How can a nanobody grip a surface that mixes oily side chains with acidic ones? The target, a DUF695 domain-containing protein from Actinomycetota, presents a helix with aromatic and aliphatic residues, flanked by strands and polar loops. Burying nonpolar surface is usually favorable, but polar groups that lose their water need new partners.

Target sequence: MRAYLPVTAEEISNFMFTESMECGPLYAPTIKFLTANNDMDDEQGEYILSMLAADEALEMRTNPAGPAFILALEVTDSQIAEHGENFINLLENARWEDVHCAFLVSPDGEELTWFATQEISQSLPQWLAT

Starting nanobody sequence: QLQLVESGGGLVQAGGSLRLSCTASGSTDAMGWFRQGPGKEREFVAVISEDGGSTYYVDSVKGRFTISRDNAKNTLYLQMNSLKSEDTAVYYCAAWVPTGNIIRAYWGKGTRVTVSS

Co-folded model of the target and the binder:
């Protein structure tokens, strides 16, 4: 299951260093979110859930005029404590090994730029400086 | 720059119907509707794929709302039936245009729907 976690650049830095993060709910394609429709493809799920995560991420910014950030995690059912309507809560801290990618959200919220896990470490100094 | 213009909002009695429209200035991938009620965060309502073959709805509107699109007119629709006071919100059209590693998400300015009891 791919889940979307709104984060700050500072939180990404700490998460990479400690490889563990206590986090709130993650936006996810739960059974409630997917019920009543046959199949939501992965792209539609990404569009919807990343935009919901982006709205929250934009409100979390240390610099209100700067970019915002989302981590996408791949999690298993054994890691999930609670399924909400469009979110999950984890049993334990999020693990860096489960991070699939990041999105940089433009300050106006209109662009989400995808970064592979390797690119996150390379980009983080610039993200922290904004 | 893609522009989205919504129309069709208004005041309606509970149990009534409205049809929202959104005209895009160009081609898009998926399109959708979001809404923001008074004092609430913006929430997802419905999405439709580029070819119109796949739709998804938030559970609270399923069976009452129908999303559709006419690609010849670059127009998105939301047929809203059996309206409830909880549906009172500004309704935003959304469109996505992926290019490489960037997803552009475009928003309309919104159209207001008020459902009176």
């Amino acid at each position: 299951m791919r889940a979307y976690l709104p984060v700050t650049a500072e939180e990404i830095s700490n998460f990479m260093f400690t490889e563990s993060m206590e986090c709130g709910p993650l936006y996810a394609p739960t059974i409630k979110f997917l019920t009543a429709n046959n199949d939501m493809d992965d792209e539609q799920g990404e569009y919807i859930l990343s935009m919901l995560a982006a709205d929250e991420a934009l409100e979390m910014r240390t610099n209100p005029a700067g970019p915002a950030f989302i981590l996408a995690l791949e999690v298993t059912d054994s890691q999930i404590a609670e399924h909400g309507e469009n979110f999950i809560n984890l049993l334990e801290n999020a693990r860096w090994e489960d991070v699939h990618c990041a999105f940089l959200v433009s300050p106006d919220g209109e662009e989400l730029t995808w970064f592979a896990t390797q690119e996150i470490s390379q980009s983080l100094p610039q993200w922290l400086a904004t | 720059q893609l522009q989205l213009v919504e129309s069709g909002g208004g005041l309606v009695q509970a149990g009534g119907s409205l049809r929202l429209s959104c005209t895009a200035s160009g081609s898009t991938d998926a399109m959708g509707w979001f809404r923001q009620g008074p004092g609430k965060e913006r929430e997802f309502v419905a999405v439709i794929s580029e070819d119109g073959g796949s739709t998804y709805y938030v559970d609270s509107v399923k069976g009452r709302f129908t999303i559709s699109r006419d690609n010849a007119k670059n127009t998105l629709y939301l047929q809203m039936n059996s309206l409830k006071s909880e549906d009172t919100a500004v309704y935003y059209c959304a469109a996505w245009v992926p290019t490489g590693n960037i997803i552009r998400a475009y928003w309309g300015k919104g159209t207001r729907v008020t459902v009176s009891s």

All structures and outcomes here are computed predictions, and real binding may differ. Numbering runs sequentially along each chain rather than by an antibody scheme, and every mutation is in the binder.

## Trial 1

Q: What does Ser49→His/Tyr56→Leu/Pro98→Trp, spanning the CDR2 region and CDR3, do to the starting design?

A: Computed binding goes down sharply, and the start remains the current lead. Binder Tyr56 originally rests against target Asn37 and Met40, while Ser49 and Pro98 only graze target Gln44 and Tyr47. The variant has no reliable placement. Larger rings at 49 and 98 may crowd the interface, but the mutations cannot be judged separately.

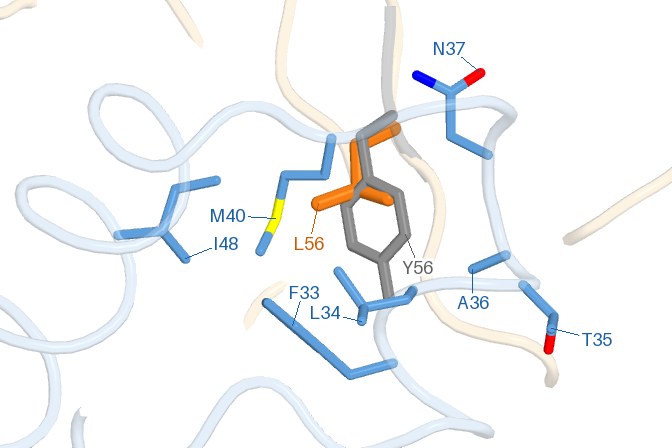
Tyr56→Leu near target Asn37 and Met40, with the old side chain gray, the new one orange and target residues blue. Each close-up shows one of several predicted models, with close polar atoms joined by dashes; the description keeps to bonds found in a majority of the models.

## Trial 2

Q: How does the CDR3 pair Asn101→Arg/Ile102→Thr fare?

A: Computed binding goes down, so the pair is dropped. Binder Arg101 keeps the backbone pairing with target Trp114 and adds a salt bridge to target Glu119. Thr102 still touches target Glu111 but loses isoleucine's contact with target Thr113. The lost packing may outweigh the new charge pair.

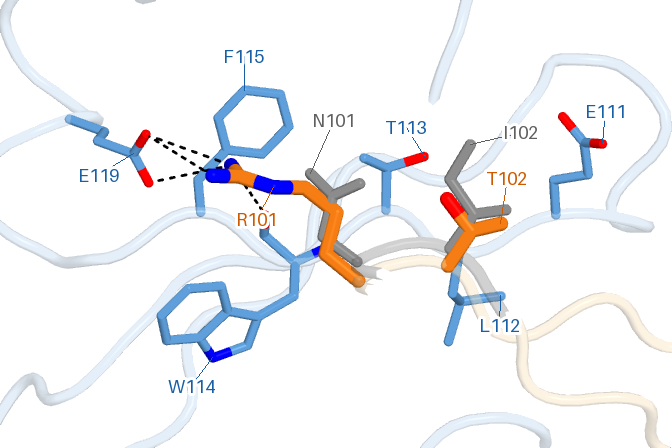
Asn101→Arg/Ile102→Thr beside target Glu111, Thr113, Trp114 and Glu119.

## Trial 3

Q: What follows from Ser49→Leu/Ile102→Lys?

A: Computed binding goes far down, leaving the current lead in place. Lysine at 102 might seem suited to nearby target Glu111, but it replaces a branched side chain that lies against that residue and Thr113. No dependable complex emerges to show whether this or the bulkier Leu49 is responsible.

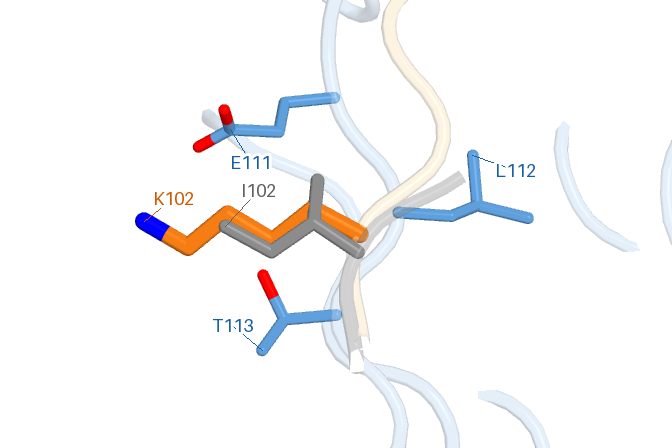
Ile102→Lys beside target Glu111, Leu112 and Thr113.

## Trial 4

Q: What is the effect of Trp96→Arg/Asn101→Met in CDR3?

A: The pair sends computed binding steeply down and is discarded. Binder Trp96 normally covers Tyr47 and Met51 on the target helix. A charge plausibly suits that nonpolar patch poorly, although the variant's position is uncertain and Met101 may contribute.

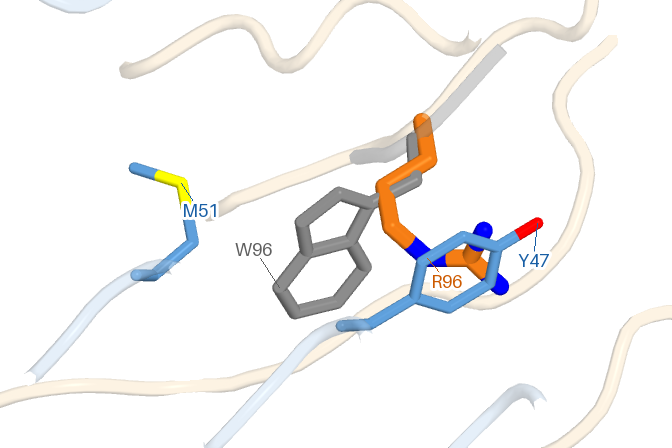
Trp96→Arg near target Tyr47 and Met51, with the variant laid onto the earlier design's pose.

## Trial 5

Q: How does Asp29→Glu/Thr55→Ile, in CDR1 and CDR2, compare with the current lead?

A: Computed binding goes down, and neither mutation stays. In the current lead, Asp29 hydrogen-bonds to target Tyr47 while lying near the like charge of target Glu43, and Thr55 just brushes target Asn37. Glutamate preserves the negative charge, but the variant is placed too uncertainly to explain the loss.

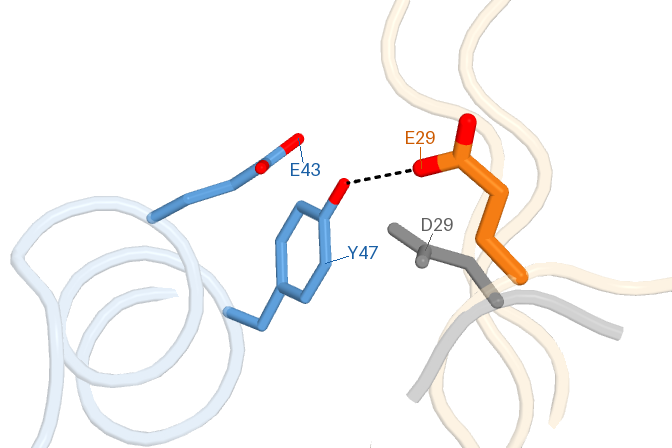
Asp29→Glu near target Glu43 and Tyr47.

## Trial 6

Q: What happens with Asp29→Asn/Ile102→Thr/Ile103→Leu?

A: Computed binding goes down, so the start still leads. Binder Asn29 removes the repulsion with target Glu43 but gives up the hydrogen bond to target Tyr47. Leu103 preserves its predecessor's contacts, and binder Arg104 gains a salt bridge to target Glu110. Thr102 again loses target Thr113, suggesting a cost shared with trial 2.

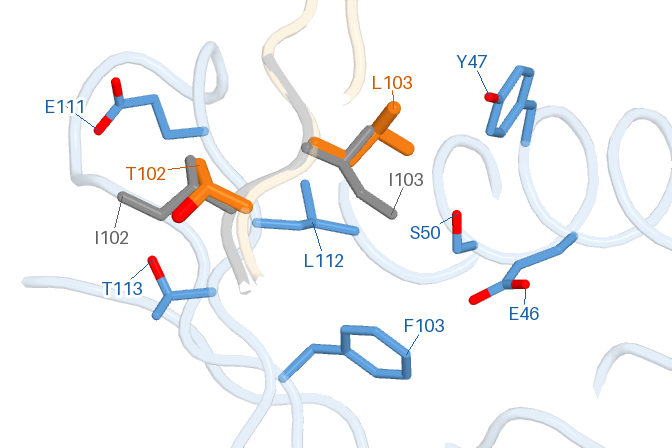
Ile102→Thr/Ile103→Leu among target Tyr47, Glu111, Leu112 and Thr113.

## Trial 7

Q: What does Val47→Ala/Asn101→Arg, in the framework and CDR3, do?

A: Computed binding goes up greatly, and this becomes the current lead. Binder Ala47 still touches target Ile48. Arg101 retains the hydrogen bonding to target Trp114's backbone, lies against target Thr113 and forms a salt bridge with target Glu119. Its long, positive side chain is a likely contributor, now with Ile102 intact, though Ala47 may share the credit.

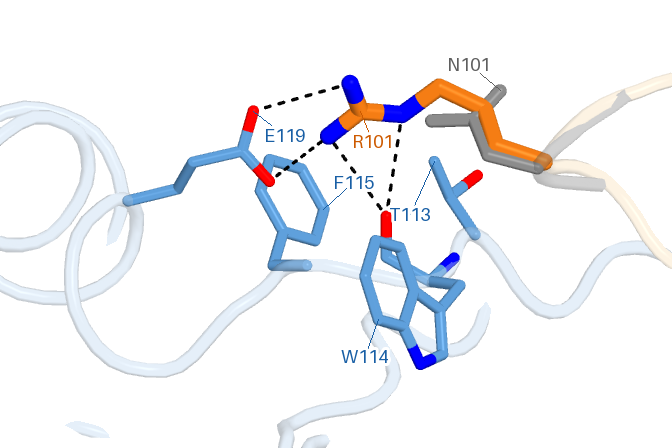
Asn101→Arg beside target Thr113, Trp114, Phe115 and Glu119.

## Trial 8

Q: How does Gly53→Arg/Tyr56→Met in the CDR2 region perform?

A: It takes computed binding down and is not kept. Binder Met56 holds tyrosine's contacts with target Met40 and Gln44 and adds target Ile48, while Arg53 finds no lasting partner. These contacts do not explain the decline; the loop may miss glycine's flexibility.

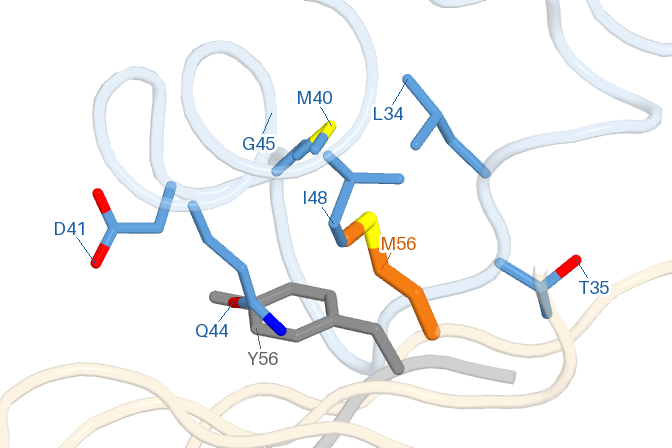
Tyr56→Met among target Met40, Gln44 and Ile48.

## Trial 9

Q: What comes of Tyr56→Met/Pro98→Val/Ala105→Thr?

A: Computed binding goes up, and all three mutations join the current lead. Binder Met56 settles among target Leu34, Gln44, Gly45 and Ile48, while the backbones of binder Gly53 and Thr55 gain hydrogen bonds to target Asn37. The flexible methionine may let that loop approach more closely.

Val98 now leans on target Tyr47, which binder Asp29 releases. Thr105 keeps its backbone bond to target Glu110 but leaves target Met51. No single mutation can be assigned the gain.

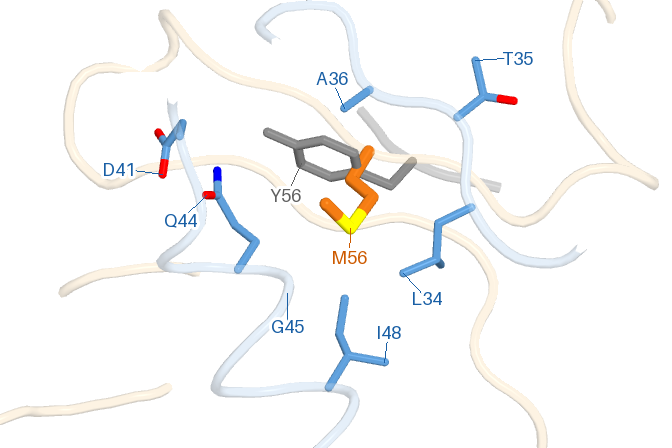
Tyr56→Met among target Leu34, Gln44, Gly45 and Ile48.

## Trial 10

Q: Where does Trp96→Phe/Thr105→Ala take the design?

A: Computed binding goes down a long way, and the current lead stands. Binder Phe96 touches target Tyr47, Ile48 and Met51, and Ala105 regains Met51. Elsewhere, however, binder Phe34, Phe44 and Gly53 lose target Met51, Leu34 and Asn37, respectively. The smaller side chains may shift how the whole nanobody sits.

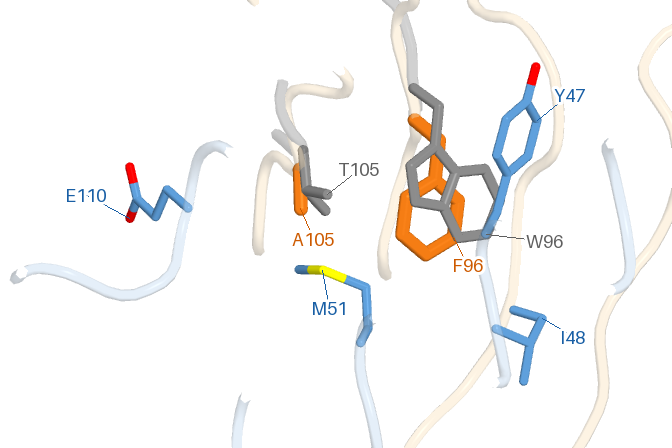
Trp96→Phe/Thr105→Ala near target Tyr47, Ile48, Met51 and Glu110.

## Trial 11

Q: What results from Asp29→Asn/Ser54→Glu?

A: Computed binding is essentially unchanged, and the pair is not adopted. Binder position 29 now contributes little contact with either side chain. Glu54 keeps a backbone hydrogen bond to target Gln44 but trades serine's bond to target Asp41 for a like-charge encounter. That apparent penalty is either small or offset.

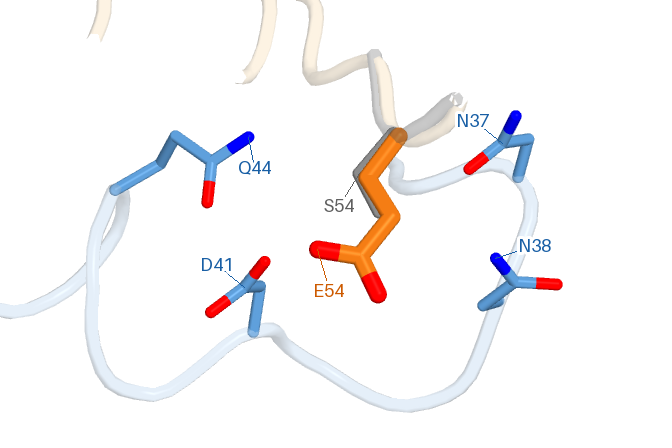
Ser54→Glu near target Asn37, Asn38, Asp41 and Gln44.

## Trial 12

Q: How does the design respond to Ser49→Thr/Thr55→Leu/Ile102→Leu?

A: Computed binding goes down heavily, so none is retained. Binder Thr49 gains packing against target Gln44, but Leu55 loses threonine's side-chain and backbone hydrogen bonds to target Asn37. Binder Phe44 and Met56 also leave target Leu34, and Leu102 loses target Thr113. Replacing a small hydroxyl-bearing residue at 55 may unseat the surrounding loop.

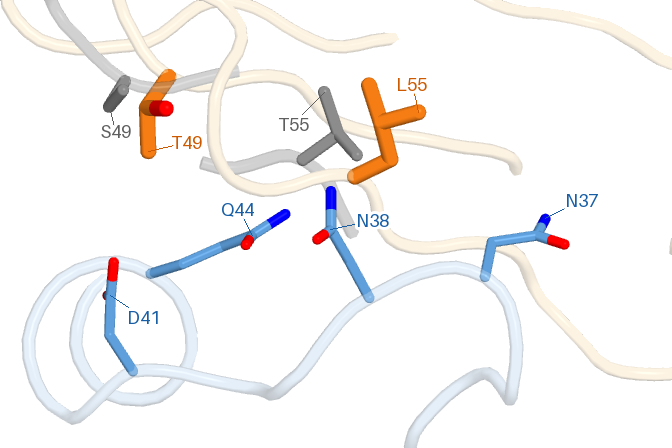
Ser49→Thr/Thr55→Leu near target Asn37, Asn38, Asp41 and Gln44.

## Trial 13

Q: What happens when Ala47→Val/Met56→Tyr restores two starting residues?

A: Computed binding goes down sharply, and the current lead is kept. Binder Val47 adds contact with target Ile48. Tyr56 reaches target Phe33 and Met40 but abandons methionine's contacts on the helix, and backbone bonds from binder Gly53 and Thr55 to target Asn37 disappear. The rigid ring seems to fit this loop arrangement poorly, though it is not tested alone.

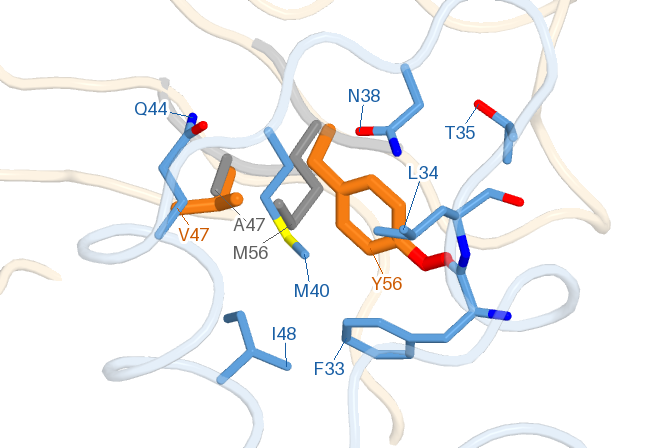
Ala47→Val/Met56→Tyr among target Phe33, Leu34, Met40, Gln44 and Ile48.

## Trial 14

Q: What is the outcome of Ala47→Val/Glu50→Arg/Ser54→Glu?

A: Computed binding goes up, making this the current lead. Binder Val47 and Trp96 both gain contact with target Ile48. Glu54 hydrogen-bonds to target Asn38 despite lying against target Asp41, while binder Thr55 loses its side-chain bond to target Asn37. Arg50 has no stable partner, although its charge may suit this acidic target at a distance. The gain cannot be apportioned, but valine's presence here points toward Tyr56 as the problem in trial 13.

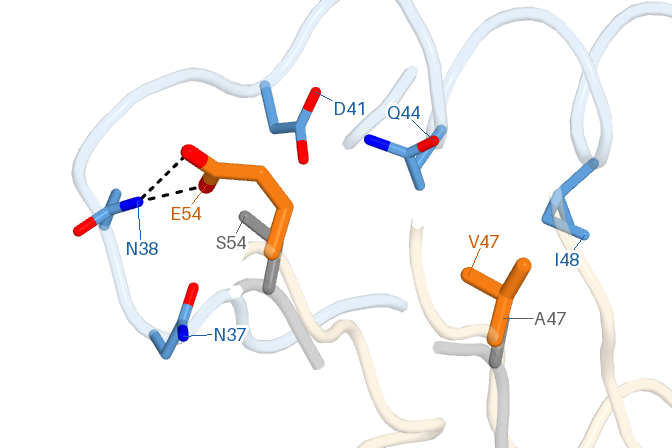
Ala47→Val/Ser54→Glu near target Asn38, Asp41, Gln44 and Ile48.

## Trial 15

Q: What does Arg101→Leu/Ile102→Leu/Arg104→Asn in CDR3 do?

A: It drives computed binding far down and is rejected. The salt bridges from binder Arg101 to target Glu119, and from Arg104 to target Glu110 and Glu111, vanish. The nanobody adopts a different pose, with both leucines against target Tyr47 and the pairing to target Trp114 gone. The arginines probably help align CDR3 along the acidic strand.

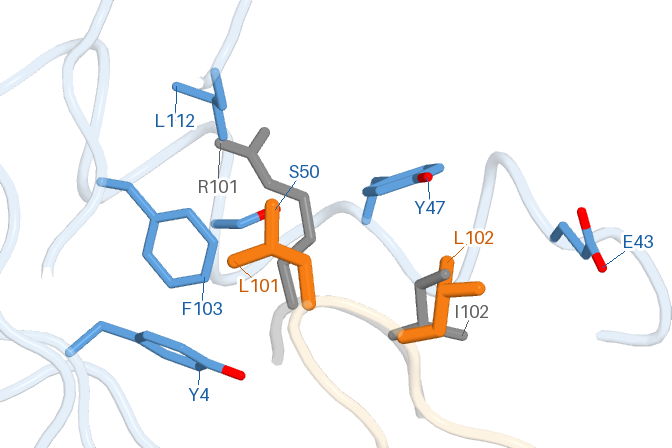
Arg101→Leu/Ile102→Leu near target Tyr47, Ser50, Phe103 and Leu112, with the old binder laid onto the new pose.

## Trial 16

Q: How does Gly53→Asn/Trp96→Tyr turn out?

A: Computed binding goes down, and the current lead holds. Binder Asn53 preserves the backbone bond to target Asn37. Tyr96 still meets target Tyr47 and Met51 but misses Ile48. Tryptophan's broader ring may cover the helix better, though losing glycine could also matter.

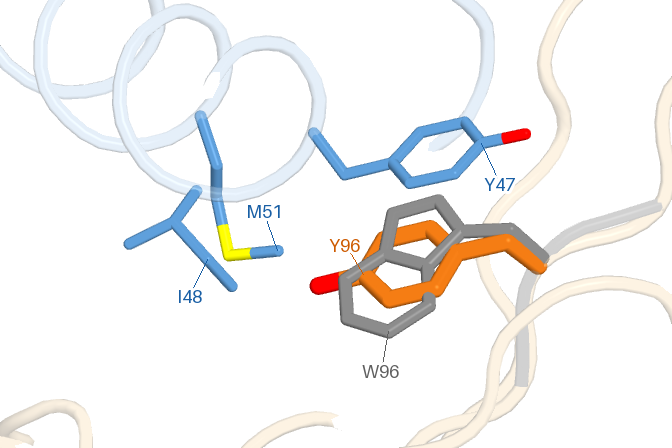
Trp96→Tyr against target Tyr47, Ile48 and Met51.

## Trial 17

Q: What effect has Trp96→Leu/Ile102→Phe/Arg104→Lys?

A: Computed binding goes down steeply, and the mutations are set aside. They alter the binder's cover over target Tyr47, Ile48 and Met51 along with its contacts at target Glu110 and Glu111. No trustworthy pose remains to separate the causes, but preserving only hydrophobicity and charge appears insufficient.

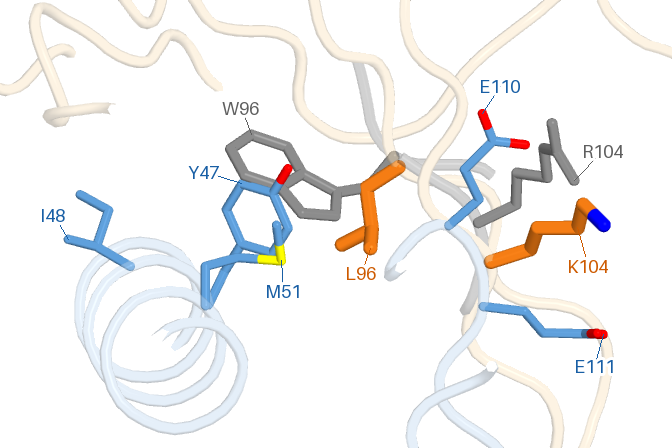
Trp96→Leu/Arg104→Lys near target Tyr47, Ile48, Met51, Glu110 and Glu111.

## The resulting design

The best design comes from trial 14, with computed binding far above the start. It carries Glu50→Arg/Ser54→Glu/Tyr56→Met/Pro98→Val/Asn101→Arg/Ala105→Thr, and position 47 is valine again.

Final sequence: QLQLVESGGGLVQAGGSLRLSCTASGSTDAMGWFRQGPGKEREFVAVISRDGGETMYVDSVKGRFTISRDNAKNTLYLQMNSLKSEDTAVYYCAAWVVTGRIIRTYWGKGTRVTVSS

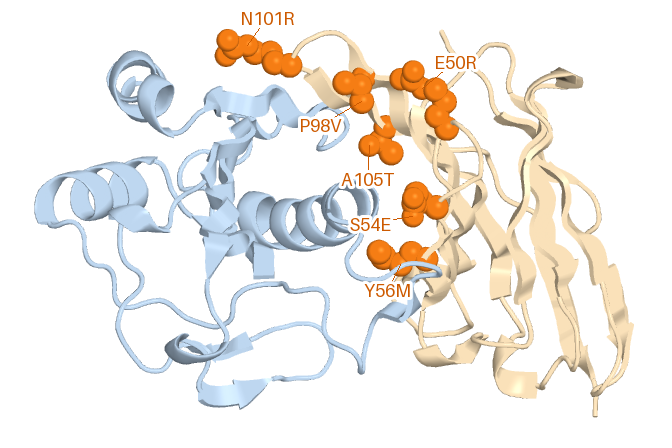
The whole final complex, with the target pale blue, the binder pale orange and side chains that differ from the start as orange spheres.

## What this target wants

The predictions favor nonpolar cover over the target helix at Tyr47, Ile48 and Met51. Binder Trp96 spans this patch, supported by Ala30, Phe34, Phe44, Val47, Val98, Ile103 and Trp107.

On one flank, they favor backbone pairing of binder positions 101, 103 and 105 with target Trp114, Leu112 and Glu110. Arginines at 101 and 104 meet the target's glutamates, with isoleucine retained at 102. On the other flank, the backbones of binder Thr55, Tyr57 and Asp59 pair with target Asn37, Thr35 and Phe33, while a flexible Met56 fits between strand and helix.

The predictions argue against replacing binder Trp96, Ile102, Arg104, Thr55 or Gly53, or enlarging Ser49. Every variant that does so loses computed binding, although each carries other mutations too. An added local contact appears to be worth little if it disturbs the backbone pairing on either flank.